Our target was a lipocalin-like domain-containing protein from Dyadobacter, or possibly one domain of it: MKKTLFILTFLAFVQCRESRKVDPEPLPEIASIAGKWRVIAYSRASGDSLITDTVTTENAAFYVFRYDGVLVNENGYRPCCLPQNYFLNENFFEAKPLKPVESDPACQYVYCGGCPEMTLTTPTADNLLMETCKGTYTSLVREK

And here is the 72-residue helical minibinder we started from: SEKEEAKRVIRKAIEEGDPAAVKIIFKVFGFYDEAEEVLEEALEKMPKDDPNYPDVEKVLEEVRKAKAEAQQ

Computed backbone of the complex, before any changes:
């Protein structure tokens, strides 16, 4: 009886420890983009035209900006071909990990074109426009 | 407000000469009225001999066309 109660108390402490792993408040510089984002469209400029491919919810890719500004996919890996330094609403940010992060193992099969800059614009708190190469855009909405 | 924030971003994209970003904001995120308003403001303030004046006019025409098509 007493040993069983102690075990239940220990499990409660373990659950509290998992709660202590909750990320801190986002860095002020990137607080507007911190969280999970769902891709809704890809766009590219072609002369005077804008070519847009909408993405269905079933096929959506997800990105997370961590509290430290590190960009990861939904599995917590650095995505392929995306830089970790970016401009957020014209302000440069260098993402320095405050907790571990690894590259996605799938990246060994991916060839990257080498676009060095990423520009992020937030038309609203829940809309994100990402430009990764000049004239190549990803449109995202905040995942709630 | 959300409308005012979207207008600020649209104004900035116009200033930077980024017509693709303006088009995405109204076509993908749906800020047609905000884009139209800001583009009209820009043309009112812009000298008619500004080299960017025709590009801003073209984007305004696209916003109006997109609004008309969305109502069909």
């Amino acid at each position: 009886m007493k040993k069983t109660l102690f075990i239940l108390t220990f499990l409660a402490f373990v659950q509290c420890r998992e709660s202590r792993k909750v990320d801190p408040e986002p860095l002020p510089e990137i607080a507007s983009i911190a969280g999970k984002w769902r891709v809704i469209a890809y766009s590219r400029a072609s002369g005077d035209s804008l070519i847009t491919d909408t993405v269905t919810t079933e096929n959506a890719a997800f990105y997370v900006f961590r509290y430290d500004g590190v960009l990861v996919n939904e599995n917590g890996y650095r995505p392929c071909c995306l830089p970790q330094n970016y401009f957020l609403n014209e302000n440069f940010f260098e993402a320095k990990p405050l907790k571990p992060v690894e590259s996605d193992p799938a990246c060994q099969y991916v060839y990257c074109g080498g676009c060095p800059e990423m520009t992020l614009t937030t038309p609203t708190a829940d809309n994100l426009l990402m430009e990764t190469c000049k004239g190549t855009y990803t449109s995202l909405v905040r995942e709630k | 407000s959300e409308k005012e924030e979207a207008k600020r971003v649209i104004r900035k994209a116009i200033e930077e000469g980024d017509p693709a970003a303006v088009k995405i904001i109204f076509k993908v995120f749906g800020f047609y009225d905000e884009a139209e308003e800001v583009l009209e403001e820009a043309l009112e303030k812009m000298p008619k001999d500004d080299p960017n004046y025709p590009d801003v006019e073209k984007v305004l025409e696209e916003v109006r066309k997109a609004k008309a098509e969305a109502q069909q």

The site lay across the target's strands, including Ile40, Leu50, Leu129, Tyr137 and Ser139, and took in loop residues Asp48, Glu90 and Thr122 to Ala125. The binder faced it mainly with its first two helices. Nobody measured binding here; every structure and outcome was computed. Each candidate was compared with the best design up to that point, which I'll call the reference.

We began with Lys58Gln, and the predicted verdict for binding was essentially no change. The binder's Lys58, on helix 4, had formed a salt bridge with the target's Asp48. Glutamine made no steady contact, while the binder's Val28 picked up the target's Ala41. The bridge seemed dispensable, perhaps because water competes well for charges at a surface.

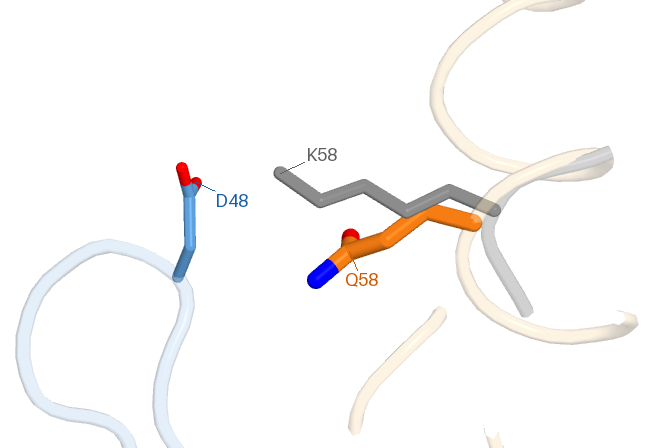
Lys58Gln beside the target's Asp48, with the old side chain in gray, the new one in orange and target residues in blue. These views use one predicted model apiece and draw its polar contacts as dashes; the text goes by what most predictions agree on, which may be fewer bonds.

Carrying Phe29Ala, the binder was predicted to interact far more weakly than the reference. From helix 2, the phenylalanine had rested against the target's Ile40, Pro123, Asn127, Leu128 and Ser139. With only a methyl group left, the binder could not be placed with confidence, which suggested that the ring anchored it.

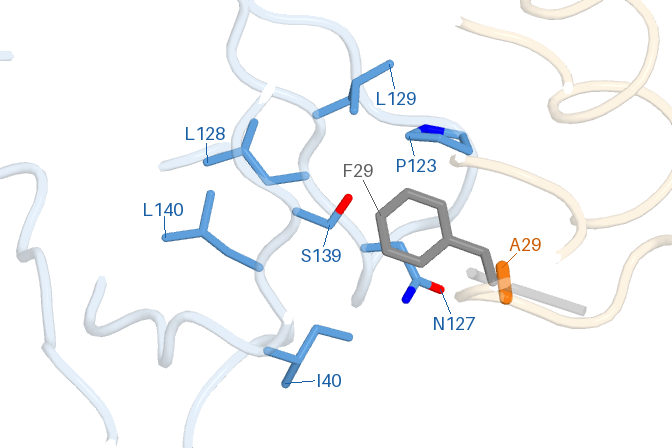
Phe29Ala among the target's Ile40, Pro123, Asn127, Leu128, Leu129, Ser139 and Leu140.

Next came Phe29Ser, and the computed verdict was a severely impaired binder. Again no reliable binding arrangement emerged. Serine offered a hydroxyl to a patch that included polar residues, but that was apparently no substitute for the ring's broad nonpolar surface.

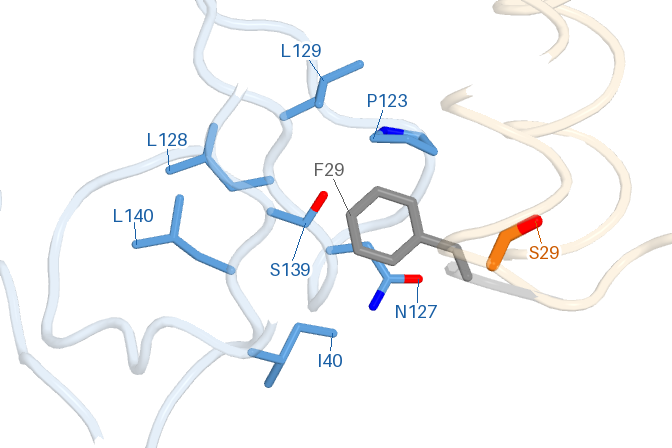
Phe29Ser laid onto the earlier design's pose, with the target's Ile40, Pro123, Asn127, Leu128, Leu129, Ser139 and Leu140.

When Ile25Phe was introduced, predicted binding improved. Isoleucine, on helix 2, had only grazed the target's Pro123, whereas phenylalanine settled against both Pro123 and Leu129. The binder's Phe31 also gained contact with Pro123, as Phe29 gave it up. The longer side chain probably filled nonpolar space that isoleucine reached poorly. This candidate became the reference.

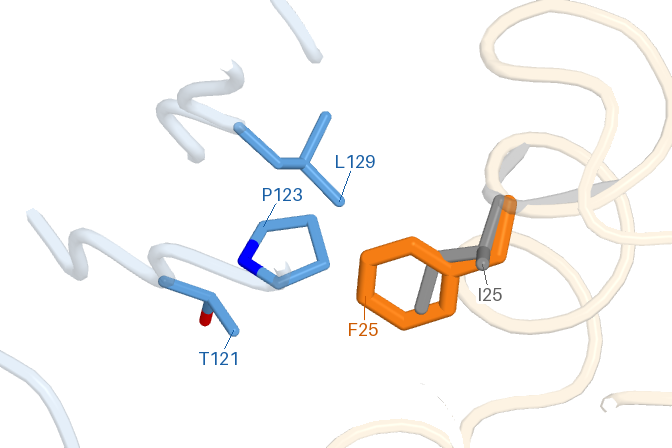
Ile25Phe with the target's Thr121, Pro123 and Leu129.

With Lys12Gln, the modelled interaction roughly matched that of the reference. Lysine on helix 1 had both leaned on the target's Glu90 and formed a salt bridge with it. Glutamine kept the touch without the charge, so this bridge also appeared to contribute little. We kept lysine.

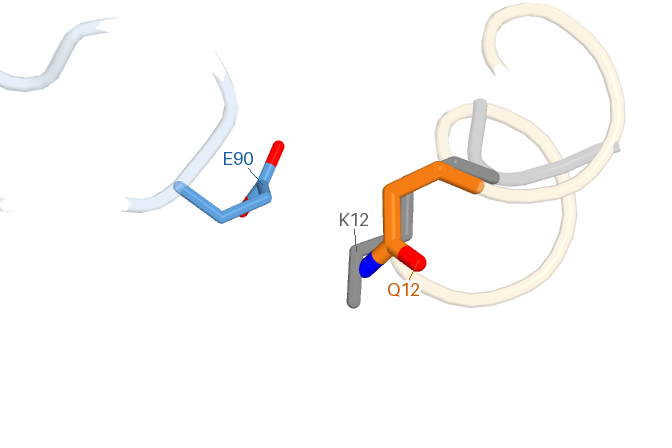
Lys12Gln next to the target's Glu90.

For Val28Glu, the prediction was an impaired binder. Valine on helix 2 had sat against the target's Ile40. Glutamate lay against Ala41 instead, and the binder's Phe29 gained contact with the target's Leu128. The likely cost was trading a hydrophobic pairing for a charge with no partner.

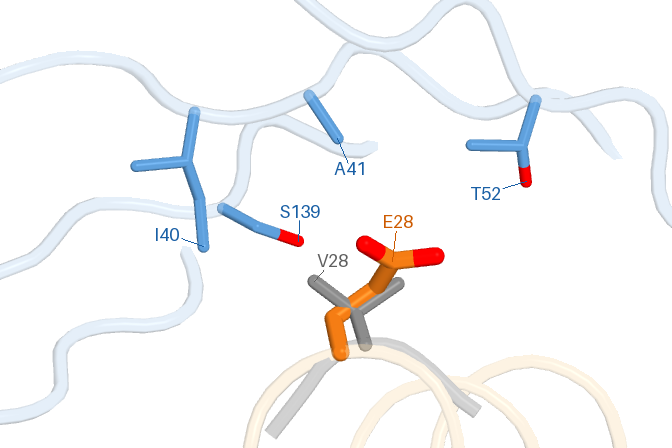
Val28Glu with the target's Ile40, Ala41, Thr52 and Ser139.

Once Phe29His was introduced, the verdict for predicted binding was a large impairment. Yet histidine preserved phenylalanine's packing against the target's Asn127 and Ser139, and even hydrogen-bonded to both. The contacts alone did not explain the loss. Perhaps burying the smaller, more polar ring cost more than those bonds repaid.

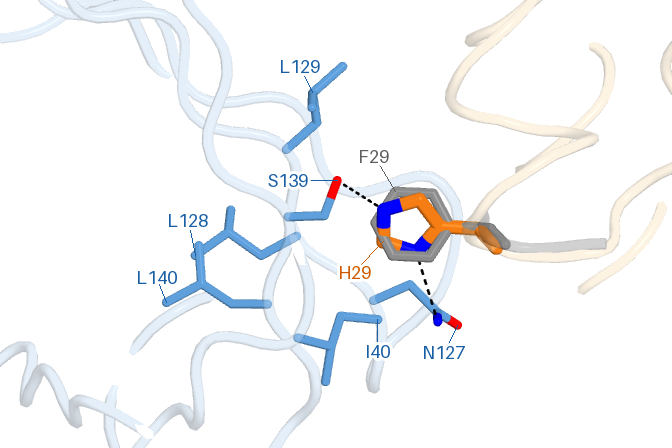
Phe29His among the target's Ile40, Asn127, Leu128, Leu129, Ser139 and Leu140.

Carrying Phe25Met, the binder formed an interaction predicted to be about as strong as the reference's. Methionine held on to the target's Pro123 but lost Leu129, and the binder's Val28 added a contact with the target's Ala41. So an aromatic ring did not seem essential at position 25, though phenylalanine stayed.

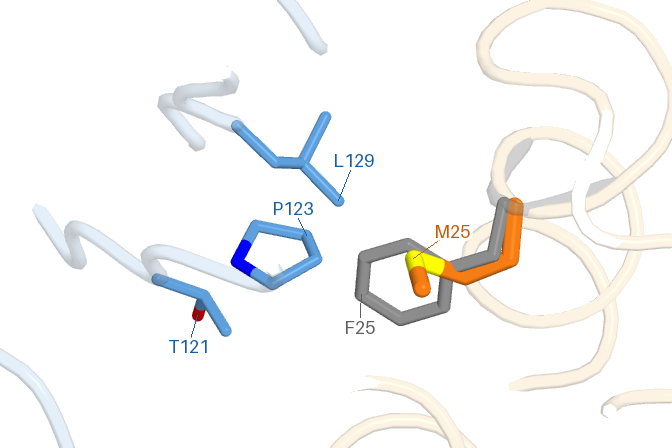
Phe25Met with the target's Thr121, Pro123 and Leu129.

Then we had Glu5Arg, whose computed verdict was an improved binder. Glutamate on helix 1 had hardly reached the target's Thr122 and Pro123. Arginine hydrogen-bonded to both the backbone and side chain of Thr122, and lay along Pro123 and Thr124. Its length and positive charge plausibly suited this loop, with its exposed oxygen atoms. This became the reference, now carrying Glu5Arg/Ile25Phe.

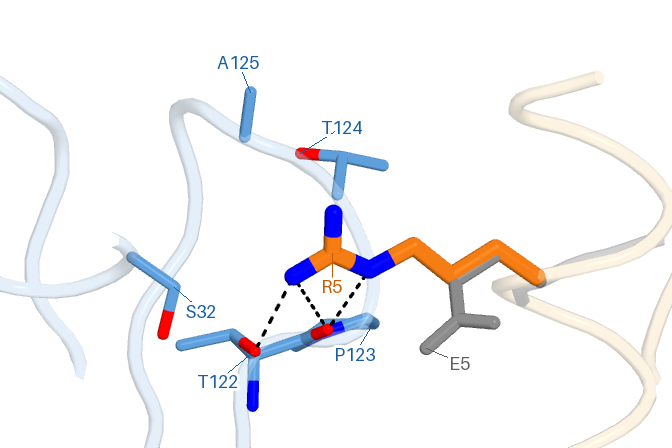
Glu5Arg with the target's Ser32, Thr122, Pro123, Thr124 and Ala125.

Introducing Glu16Arg left predicted binding about where it was. The glutamate, on helix 1, had sat near a like charge, the target's Glu90. Arginine removed that pairing but merely brushed Glu90 and Thr121, while the binder's Phe25 gained contact with Thr121. Any repulsion had presumably been mild, and the swap was not retained.

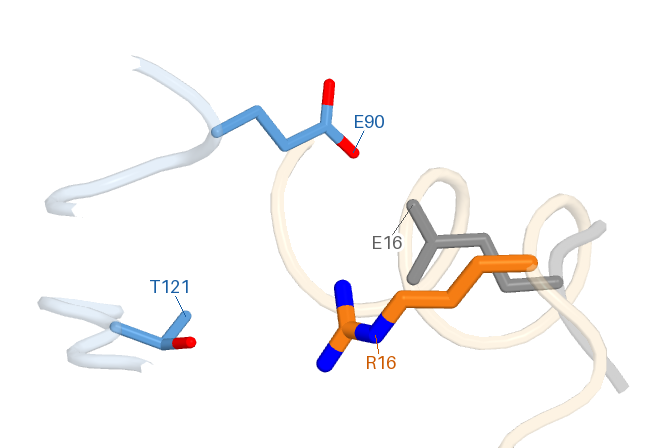
Glu16Arg near the target's Glu90 and Thr121.

With Gly17Ala in place, the modelled interaction was on a par with the reference. Neither residue, in the loop after the binder's first helix, made lasting contact with the target. The extra methyl group seemed to be tolerated but had nothing to engage.

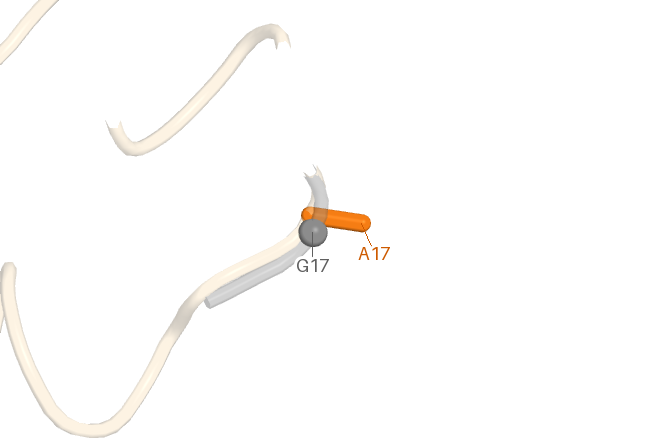
Gly17Ala, with no target residue close enough to be drawn.

For Ala6Leu, the prediction was an equivalent binder. Alanine on helix 1 had been modelled with a backbone hydrogen bond to the target's Pro123, and leucine packed against that proline instead. Meanwhile, the binder's Arg5 lost its packing on the target's Pro123 and Thr124, and Val9 lost Thr121. Gains and losses may have cancelled, so alanine stayed.

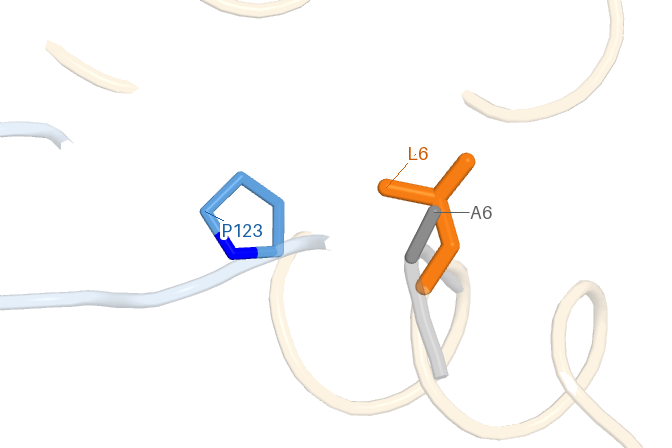
Ala6Leu beside the target's Pro123.

When Asp18Phe was introduced, predicted binding was impaired. This loop aspartate had hydrogen-bonded to the target's Tyr137, despite lying near the negatively charged Glu131. Phenylalanine touched the target's Ala45, Leu50 and Tyr137, but could not make that bond. The binder's Ala20 also lost Tyr137, and its Asp55 came close to the target's Asp48, another like charge. The new packing apparently failed to make up for these disturbances.

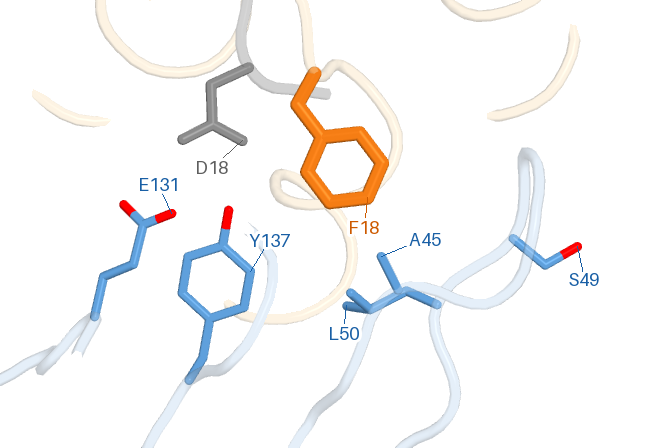
Asp18Phe with the target's Ala45, Ser49, Leu50, Glu131 and Tyr137.

Carrying Lys23Arg, the binder was expected to interact about as strongly as the reference. Both side chains, reaching from helix 2, rested on the target's Leu50, and arginine added a hydrogen bond to the backbone of Asp48. Lysine had shown that same bond in the starting design, so these two long, positive residues looked interchangeable. We kept lysine.

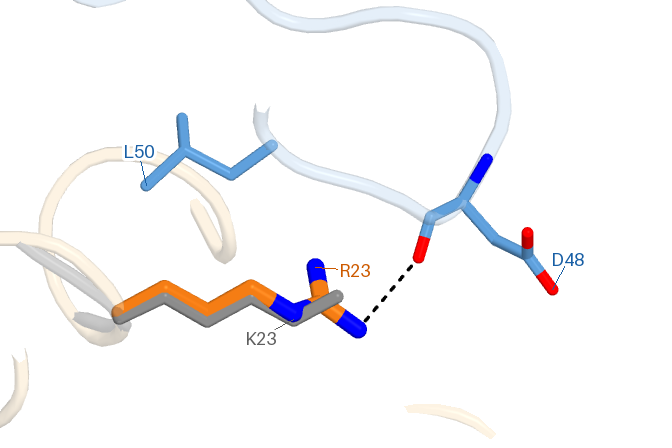
Lys23Arg with the target's Asp48 and Leu50.

Next was Arg5Val, and the computed verdict was a greatly impaired binder. Arginine's hydrogen bonds to the target's Thr122 disappeared, along with its packing on Pro123 and Thr124, and valine just skimmed Thr122 and Pro123. Short, uncharged and branched near the backbone, it probably served both the target loop and its own helix poorly.

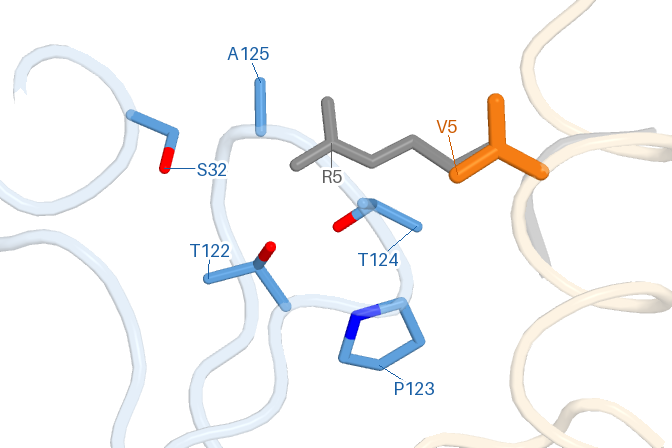
Arg5Val with the target's Ser32, Thr122, Pro123, Thr124 and Ala125.

Putting in Phe25Leu made no real difference to predicted binding. Like methionine, leucine kept the target's Pro123 and let go of Leu129. All three residues that fared well here packed against Pro123, which isoleucine had only grazed. Since leucine and isoleucine are isomers, shape probably mattered more than size. Phenylalanine remained in the reference.

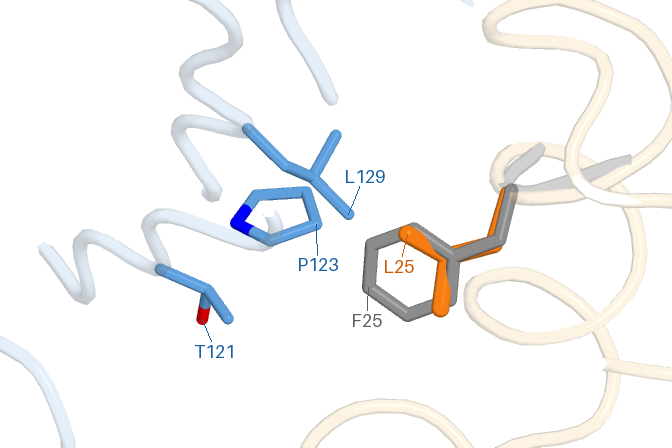
Phe25Leu with the target's Thr121, Pro123 and Leu129.

With Val9Gln, the modelled interaction was weaker than that of the reference. Glutamine, on helix 1, touched the same target residues as valine, Thr121 and Pro123, and the binder's Phe29 regained Pro123. Those contacts did not account for the drop. One possibility was that a polar amide, with no hydrogen bond to the target, suited the spot less well than a compact hydrophobe.

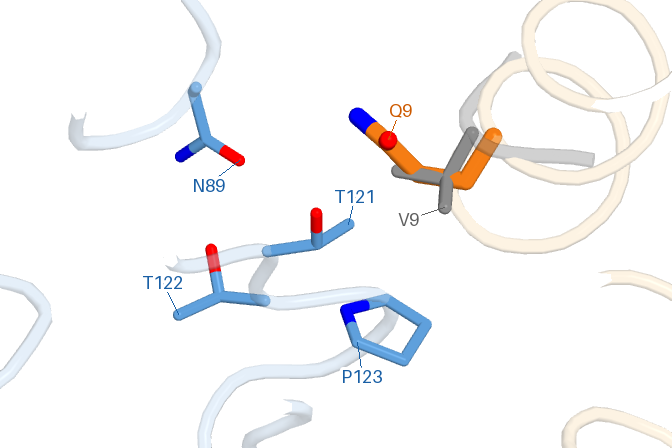
Val9Gln with the target's Asn89, Thr121, Thr122 and Pro123.

For Arg5Lys, the prediction was an equivalent binder. Lysine lost the hydrogen bonds to the target's Thr122 and scarcely met Pro123, while the binder's Glu2 gained a hydrogen bond to the backbone of the target's Ala125. Arginine's particular bonds therefore could not be the whole story. What it shared with lysine, unlike glutamate or valine, was a long, positively charged side chain, which may have been what counted. Arginine stayed.

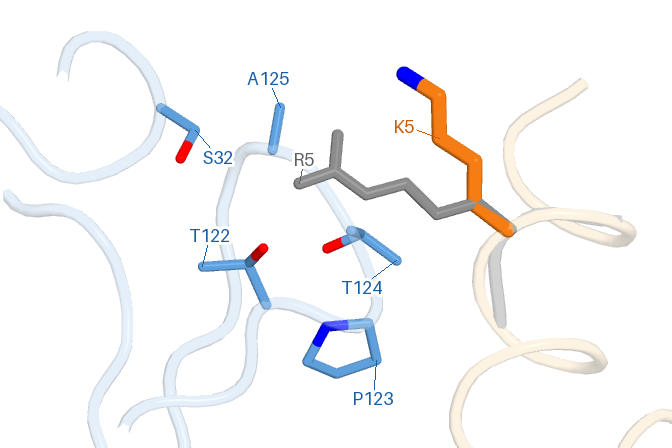
Arg5Lys with the target's Ser32, Thr122, Pro123, Thr124 and Ala125.

That left Glu5Arg/Ile25Phe as the best design overall, with a confidently modelled interface and predicted binding far better than at the start: SEKERAKRVIRKAIEEGDPAAVKIFFKVFGFYDEAEEVLEEALEKMPKDDPNYPDVEKVLEEVRKAKAEAQQ

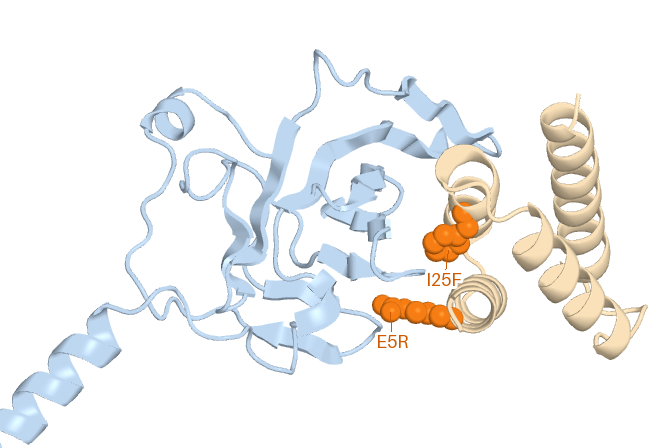
The whole final complex, with the target in pale blue, the binder in pale orange and the side chains that differ from the start as orange spheres.

So what did this target want? The predictions favored a hydrophobic center, with phenylalanine at binder position 29 against the target's Ile40, Asn127 and Ser139. They favored phenylalanine, methionine or leucine at binder position 25, reaching the target's Pro123, and valine over polar replacements at 9 and 28. The binder's Ile24 and Phe31 also packed into this interface, but were never varied.

Around that center, they favored arginine or lysine at binder position 5, facing the target's Thr122 loop, and the hydrogen-bonding aspartate at 18, beside the target's Tyr137. Adjusting charges near the target's Glu90 and Asp48 made little predicted difference. The things to avoid in the binder, as modelled, were a smaller or more polar residue at 29, valine or glutamate at 5, glutamate at 28, glutamine at 9 and phenylalanine at 18.